The target is thioredoxin from Endozoicomonadaceae.

Target sequence: MSVIELNDYDHFKNIKSQSDWVLLDFWASWCGPCKMMLPILDKVSEAYIGTVTTIKANVDELQPLASEFNIRGVPTLILLHKGNMVDQLVGAHPEKAVHQWLSQHIF

Starting nanobody, numbered sequentially along the chain: QVQLQESGGGLVQPGGSLRLSCAASGDVSSINIVGWYRQSPGKQRELVATIISIGVTYHVYSVKGRFTISRENAKNAWYLQMNSLKPEDTGVYYCHALMRNNAKSWGQGTQVTVSS

The two are predicted to dock like this:
């Protein structure tokens, strides 16, 4: 399993400082569409292993982080480069769409 | 280290077709994304298409429907099939690879010229 579940804000800071590209998934246990994204995130994380560090954050447990990125709905994917937000993808998307979105930024 | 070598460029009339090839050597198992950039005279390099190691492709809007990127797994080779070529497609086409450690490699480029 290559998707890292964030424990707290310090965990996020450590990952952000050690990784060039970070894919951050905001989710919640009450979010039905988030369940559809879980297997997609696993596949995406494995396809980009060594290139993108993939993490997920429960918005109910990490409210300061969700506020920092102005998260207004879940699921939302945030792409970070060197700690700075590059783009976001709001809502559930097919695996191919997520791959295309990532590749156009990372490449 | 990964080395990339392009081939297949040339002179073609508008509406014509070319197939570019990119052959990789060295530590090819480390390659995560391969793609093509192009550079027209006086402009910056621009992305054309990408393919990731699991086969998912992306094409920029200006070439979608006309160009197709593909991979031949057994040969460590990638292709750009370019159909319905326009004068605007003229430029040097570069094969580019992104490795798992975010290291990058560029080919030397192959000239594509589309003119009547």
């Amino acid at each position: 399993m290559s998707v890292i579940e964030l424990n707290d804000y310090d965990h996020f800071k450590n990952i952000k400082s050690q990784s060039d590209w970070v894919l951050l998934d905001f989710w919640a246990s009450w979010c039905g569409p988030c369940k559809m994204m879980l297997p997609i995130l696993d596949k995406v994380s494995e396809a980009y292993i060594g290139t993108v560090t993939t993490i997920k954050a429960n918005v109910d447990e990490l409210q300061p982080l969700a506020s920092e990125f102005n998260i207004r709905g879940v699921p939302t994917l945030i792409l970070l480069h060197k700690g700075n937000m590059v783009d976001q993808l709001v809502g559930a998307h097919p695996e191919k769409a997520v791959h295309q979105w990532l590749s156009q930024h990372i490449f | 280290q990964v080395q990339l070598q392009e081939s297949g460029g040339g002179l073609v009339q508008p509406g014509g077709s070319l197939r570019l090839s990119c052959a990789a050597s060295g530590d090819v198992s480390s390659i995560n994304i391969v793609g093509w950039y192009r550079q027209s005279p006086g402009k910056q390099r621009e992305l054309v298409a990408t393919i990731i190691s699991i086969g998912v492709t992306y094409h920029v809007y200006s070439v979608k429907g006309r160009f197709t990127i593909s991979r031949e797994n057994a040969k460590n080779a990638w292709y750009l099939q370019m159909n319905s070529l326009k004068p605007e497609d003229t430029g040097v086409y570069y094969c580019h690879a992104l490795m798992r450690n975010n290291a990058k490699s560029w080919g030397q480029g192959t000239q594509v010229t589309v003119s009547s």

All structures and effects on binding here are computed, not measured.

## Variant 1

N32H, I33V and L98F alter binder Asn32, which hydrogen-bonds to target Thr51, and two binder residues resting against target Phe107. Which binds more strongly, variant or starting design?

The starting design is predicted to, and remains the current lead. The variant has no reliable pose, so no single replacement can be blamed.

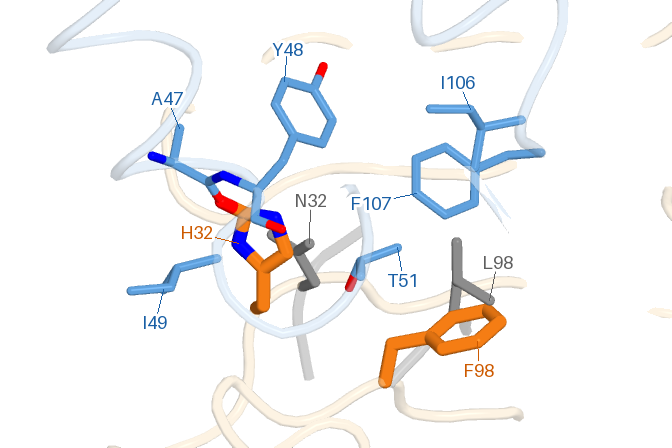
N32H and L98F near target Thr51, Ile106 and Phe107, with old side chains gray, new ones orange and target residues blue. Only one of the repeated predictions is pictured each time, with dashes for its possible hydrogen bonds; some don't hold up in repeat predictions, and the text doesn't count them.

## Variant 2

Binder Tyr58, in CDR2, touches target Gln100 and Gln104, hydrogen-bonding to the latter. How does Y58N stack up against the current lead?

Roughly level in predicted binding, so tyrosine stays. Asn58 keeps only the Gln100 contact, suggesting that the bond to Gln104 contributes little here.

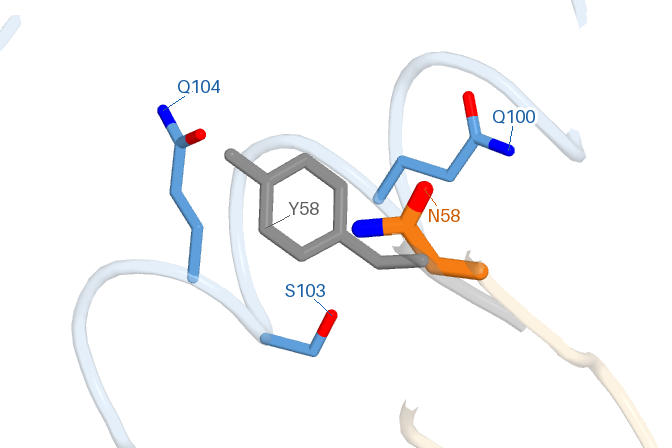
Y58N beside target Gln100 and Gln104.

## Variant 3

Binder Ile33, Thr50 and Leu98, one from each CDR, surround target Phe107. How is binding affected by I33V, T50K and L98Y?

Negatively, according to the prediction, and the replacements are dropped. No dependable pose emerges, though a charged lysine and a bulkier tyrosine may fit poorly around the nonpolar ring.

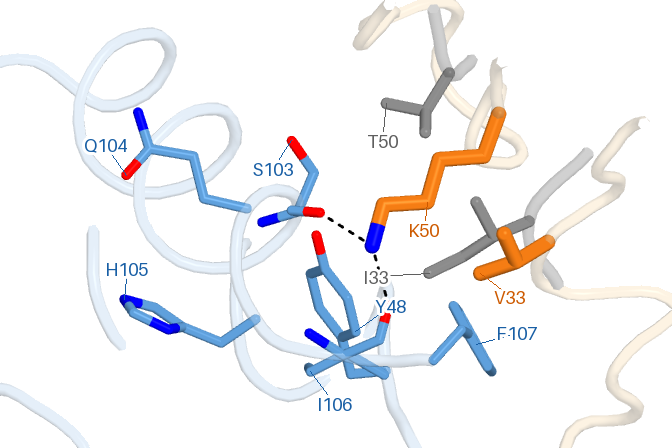
T50K and I33V near target Ile106 and Phe107.

## Variant 4

Binder Ile52 contacts target Tyr48 and His99, while binder Tyr58 meets target Gln100 and Gln104, and binder Asn102 meets target Thr51. Do I52F, Y58W and N102H improve binding?

No, predicted binding is worse, and the current lead stands. Each replacement adds bulk, so crowding is plausible, but the variant's placement is too uncertain to tell.

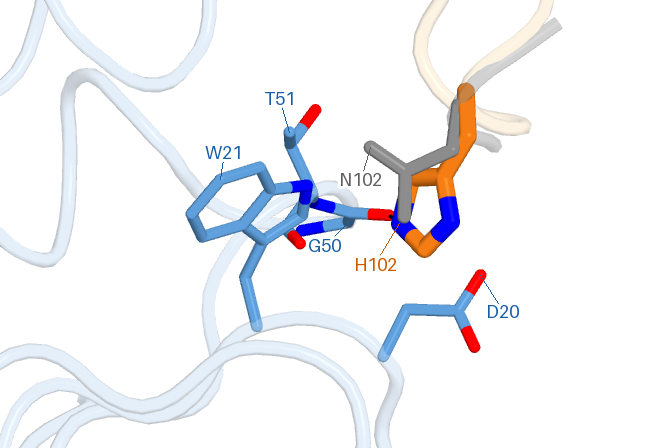
N102H near target Trp21 and Thr51.

## Variant 5

I52T and V56I change CDR2 residues lying against target His99, with Ile52 also reaching target Tyr48. K104R changes a CDR3 lysine with no steady contact. Which binds more strongly, variant or current lead?

The variant is predicted to, and becomes the current lead. Its Arg104 hydrogen-bonds to the backbone of target Ile106 and Phe107, its Ile56 adds target Lys96, and its Thr52 only grazes target Tyr48 and Ser103. Binder Tyr58 loses its Gln100 contact and its hydrogen bond.

Arginine's broad guanidinium group can bridge neighboring backbone oxygens, and isoleucine offers more nonpolar surface than valine. Either could contribute.

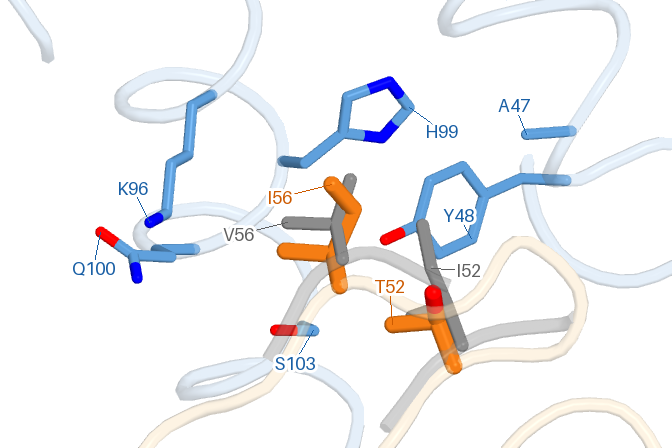
V56I and I52T near target Tyr48, Lys96 and His99.

## Variant 6

Binder Arg104 now holds the backbone of the target's last two residues. How does R104I compare with the current lead?

It falls far behind in predicted binding and is discarded. There is no trustworthy pose, but isoleucine's side chain cannot donate hydrogen bonds, a likely reason for the loss.

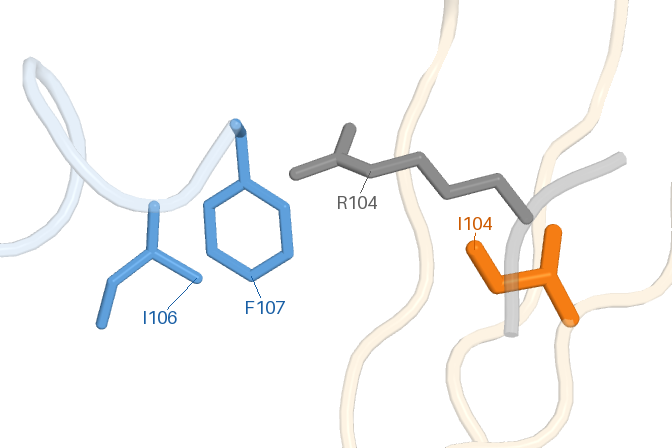
R104I beside target Ile106 and Phe107.

## Variant 7

Binder Ile54 rests on target Ala47 and His99. In CDR3, Arg100 hydrogen-bonds to target Ala47, Ile49 and Thr51, and Asn101 brushes target Gly50. What do I54L, R100G and N101S do to binding?

They are predicted to weaken it, and none is kept. The pose is unresolved. Glycine removes arginine's side chain and may loosen the loop, although its effect is not isolated.

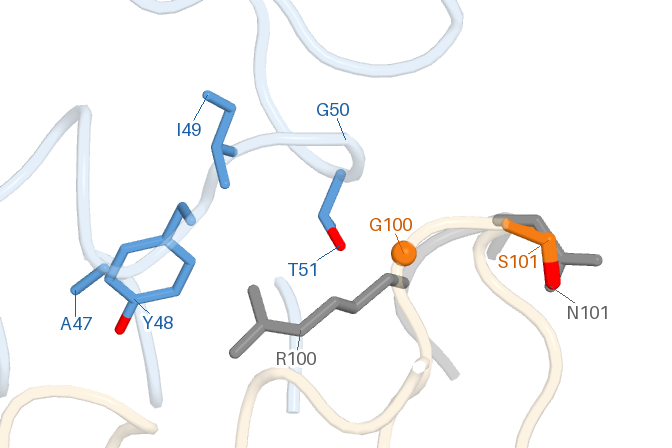
R100G and N101S along target Ala47 to Thr51.

## Variant 8

I54R puts a charge where the binder meets target Ala47 and His99, while R100S and R104K replace both arginines that grip the target backbone. Does binding improve?

No, it is predicted to be far worse, leaving the current lead in place. No clear pose is found. Losing both guanidinium groups could release two anchors at once.

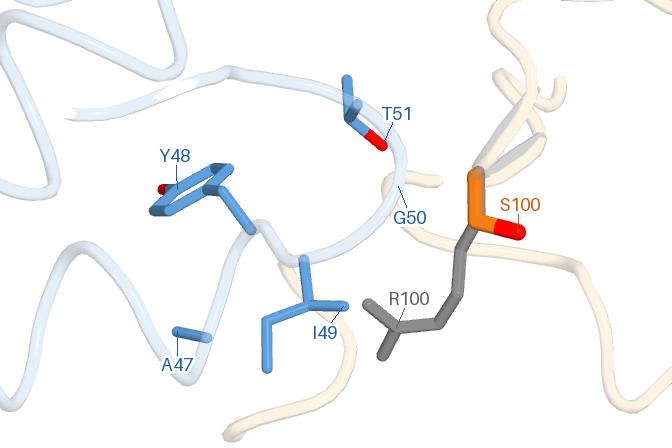
R100S, laid onto the earlier pose, near target Ala47, Ile49 and Thr51.

## Variant 9

G35S, T52D and N101S change binder residues that lightly touch the target, at Phe107, at Tyr48 and Ser103, and at Gly50, respectively. Which binds more strongly, variant or current lead?

The current lead, by a wide predicted margin. Such faint contacts do not explain this, and the variant cannot be placed reliably. Burying aspartate or crowding Phe107 might be costly.

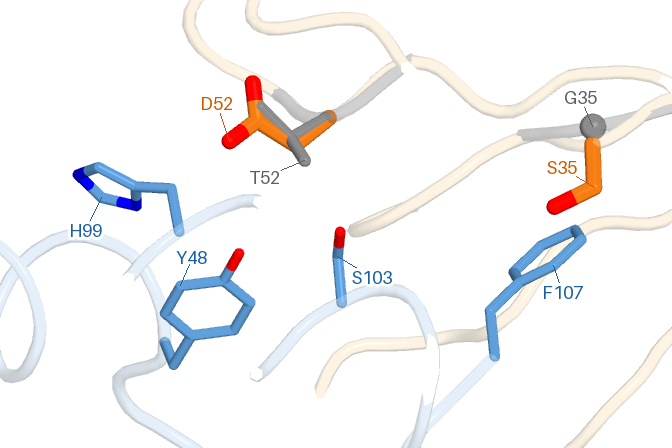
T52D and G35S, laid onto the earlier pose, near target Tyr48, Ser103 and Phe107.

## Variant 10

Binder Tyr58 now leans only on target Gln104. How does Y58I stack up against the current lead?

Far behind in the prediction, with no settled pose, so tyrosine stays. Asparagine was tolerated here in the starting design, and the contacts do not explain the difference.

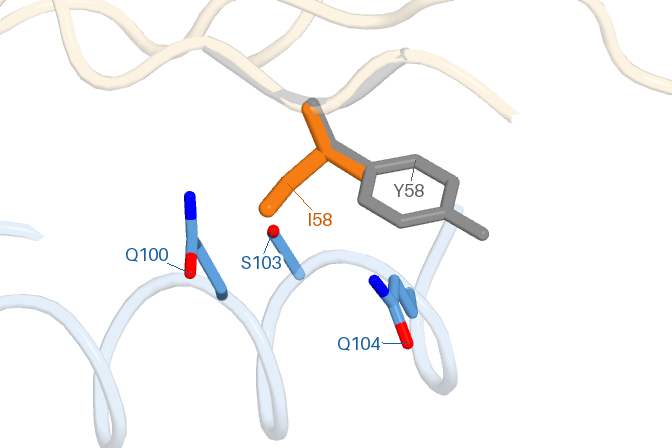
Y58I, laid onto the earlier pose, beside target Gln100 and Gln104.

## Variant 11

Binder Ser53 grazes target Ala47, binder Leu98 covers target Ile106 and Phe107, and binder Arg100 bonds to the target backbone. How is binding affected by S53G, L98G and R100Q?

Predicted binding drops sharply, and the variant is set aside. Its pose is uncertain, but lost nonpolar packing and glutamine's shorter reach are plausible causes.

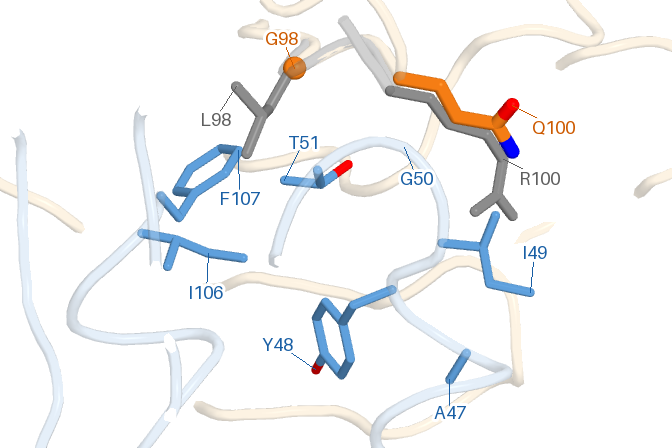
R100Q and L98G, laid onto the earlier pose, near target Ile49, Thr51 and Phe107.

## Variant 12

Binder Asn32, in CDR1, hydrogen-bonds to target Thr51. Does N32L make the nanobody bind better?

Yes, predicted binding rises greatly, and this becomes the current lead. Leu32 nestles against target Tyr48 and Thr51. Elsewhere, binder Thr50 gains a hydrogen bond to target Gln104, while binder Asn102 loses its packing and hydrogen bond with Thr51.

The tyrosine ring and threonine methyl group offer nonpolar surface, and covering it is probably worth more than a hydrogen bond that water could also supply.

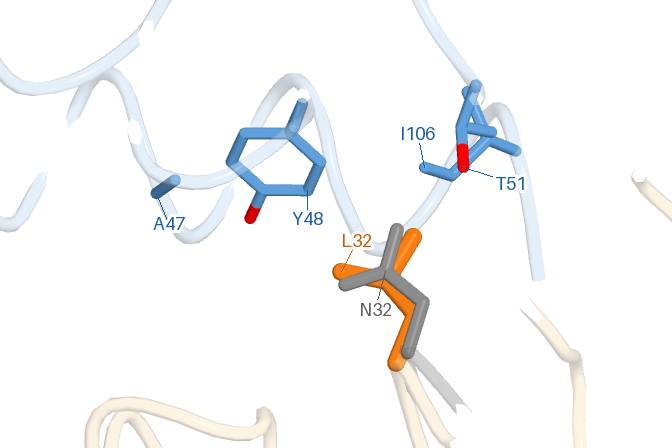
N32L beside target Tyr48 and Thr51.

## Variant 13

L32N, I56V and R104K restore starting residues where the binder meets target Tyr48 and Thr51, His99 and Gln100, and the C-terminal backbone, respectively. Which binds more strongly, variant or current lead?

The current lead is predicted to be far stronger and is retained. The variant, which lacks a convincing pose, is simply the starting design plus I52T. That replacement alone therefore seems unlikely to explain variant 5.

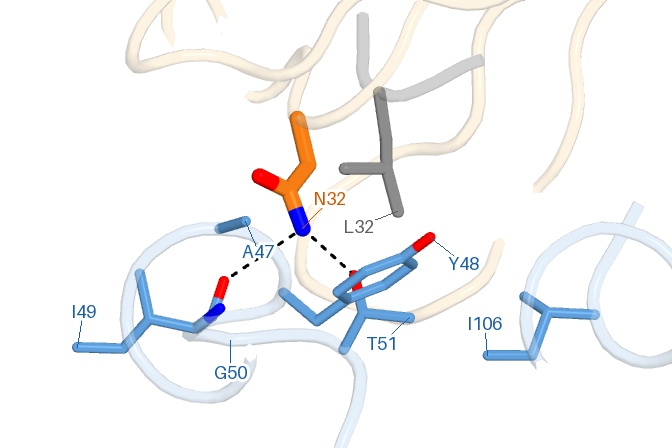
L32N near target Tyr48 and Thr51.

## Variant 14

Binder Leu32 covers target Tyr48 and Thr51, binder Thr52 skims target Tyr48 and Ser103, and binder Thr57's backbone bonds to target Gln100. How does a variant with L32R, T52S and T57Y compare?

It trails far behind in predicted binding and is dropped. Arginine may suit the nonpolar patch poorly, but with three replacements and no firm pose, that remains conjecture.

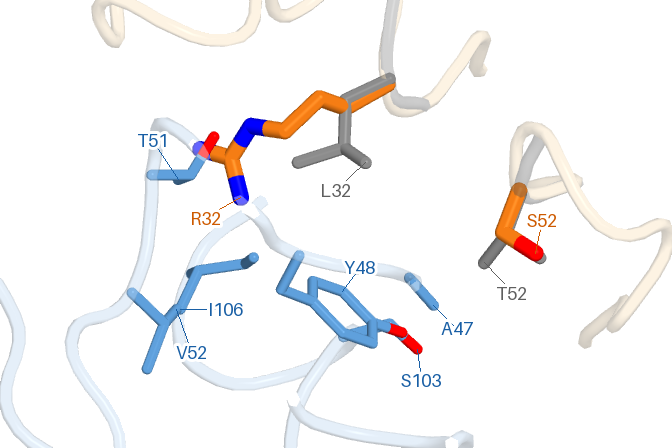
L32R and T52S, laid onto the earlier pose, near target Tyr48, Thr51 and Ser103.

## Variant 15

L32F enlarges the binder residue against target Tyr48 and Thr51. H96P and R104Y replace CDR3 residues that respectively touch target Phe107 and bond to its backbone. How is binding affected?

Very negatively in the prediction, so the current lead holds. No reliable pose separates the possible causes: proline may distort CDR3, tyrosine cannot reproduce arginine's bonding, and phenylalanine may be too large.

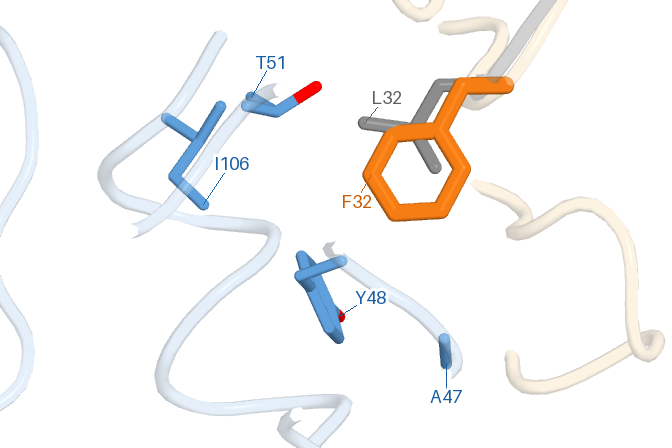
L32F beside target Tyr48 and Thr51.

## Variant 16

Binder Leu32 sits on target Tyr48 and Thr51, binder Ser53 brushes target Ala47, and binder Tyr58 meets target Gln104. Do L32I, S53K and Y58E strengthen binding?

No, predicted binding is far worse, and none carries forward. Ile32 keeps leucine's partners, Lys53 finds no steady partner, and Glu58 hydrogen-bonds to target Gln100. However, binder Thr50, Thr57 and Arg100 lose their bonds to target Gln104, Gln100 and Ala47, respectively, suggesting a wider disturbance that one new bond cannot repay.

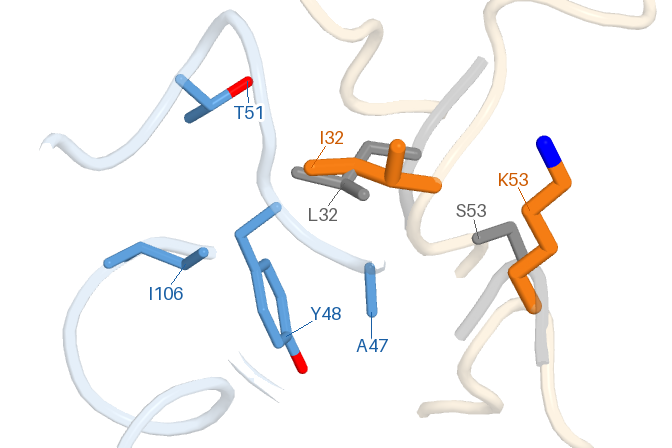
L32I and S53K near target Ala47, Tyr48 and Thr51.

## Variant 17

Binder Arg100 bonds through its side chain to the backbone of target Ala47 and Ile49, and through its own backbone to target Thr51. Which binds more strongly, R100Y or the current lead?

The current lead, by a large predicted margin. Tyr100 keeps only a backbone bond to Thr51, and binder Tyr58 replaces Thr50 as the hydrogen-bond partner of target Gln104. Arginine's reach and multiple donors probably matter, since a similarly large ring cannot substitute.

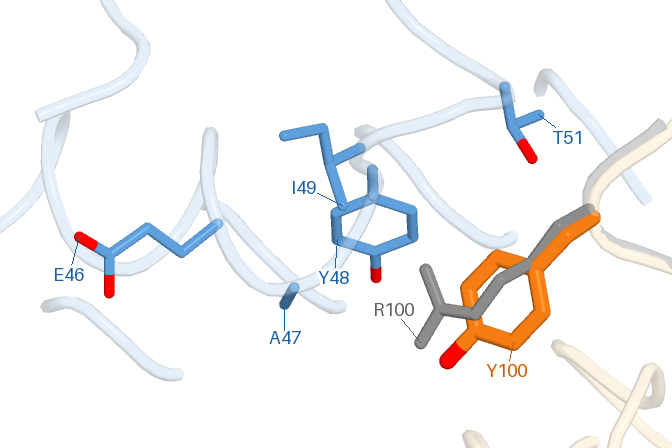
R100Y near target Ala47, Ile49 and Thr51.

## What the target wants

The best design is variant 12, carrying N32L, I52T, V56I and K104R. It is predicted to bind far better than the start, with moderate confidence in the modelled interface.

Final sequence: QVQLQESGGGLVQPGGSLRLSCAASGDVSSILIVGWYRQSPGKQRELVATITSIGITYHVYSVKGRFTISRENAKNAWYLQMNSLKPEDTGVYYCHALMRNNARSWGQGTQVTVSS

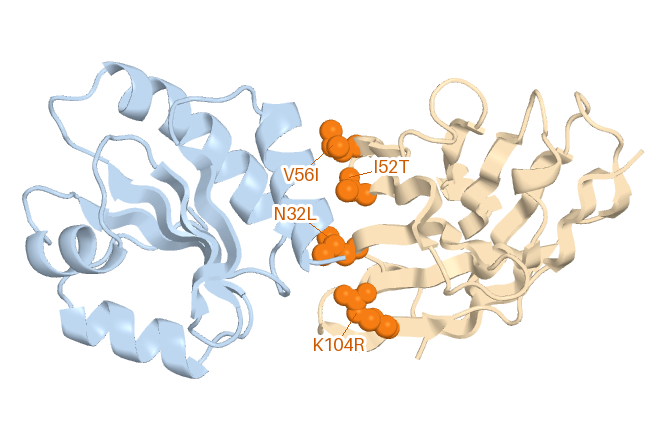
The final complex, with the target pale blue, the binder pale orange and changed side chains as orange spheres.

The predictions favor leucine at binder position 32, against target Tyr48 and Thr51, and arginines at binder positions 100 and 104, bonding to the target backbone. Single replacements support all three choices.

They also favor keeping the largely nonpolar pocket that binder Ile33, Tyr37, Leu47, Thr50, His96 and Leu98 form around target Phe107, and the isoleucines at binder positions 54 and 56 against target His99. That advice rests on contacts and combined replacements. At binder position 58, tyrosine is the safest choice.

The clearest things to avoid are isoleucine at binder position 58 or 104 and tyrosine at 100. Less certainly, the predictions disfavor new charges at position 32 or in CDR2, and glycine or proline at CDR3 contact positions.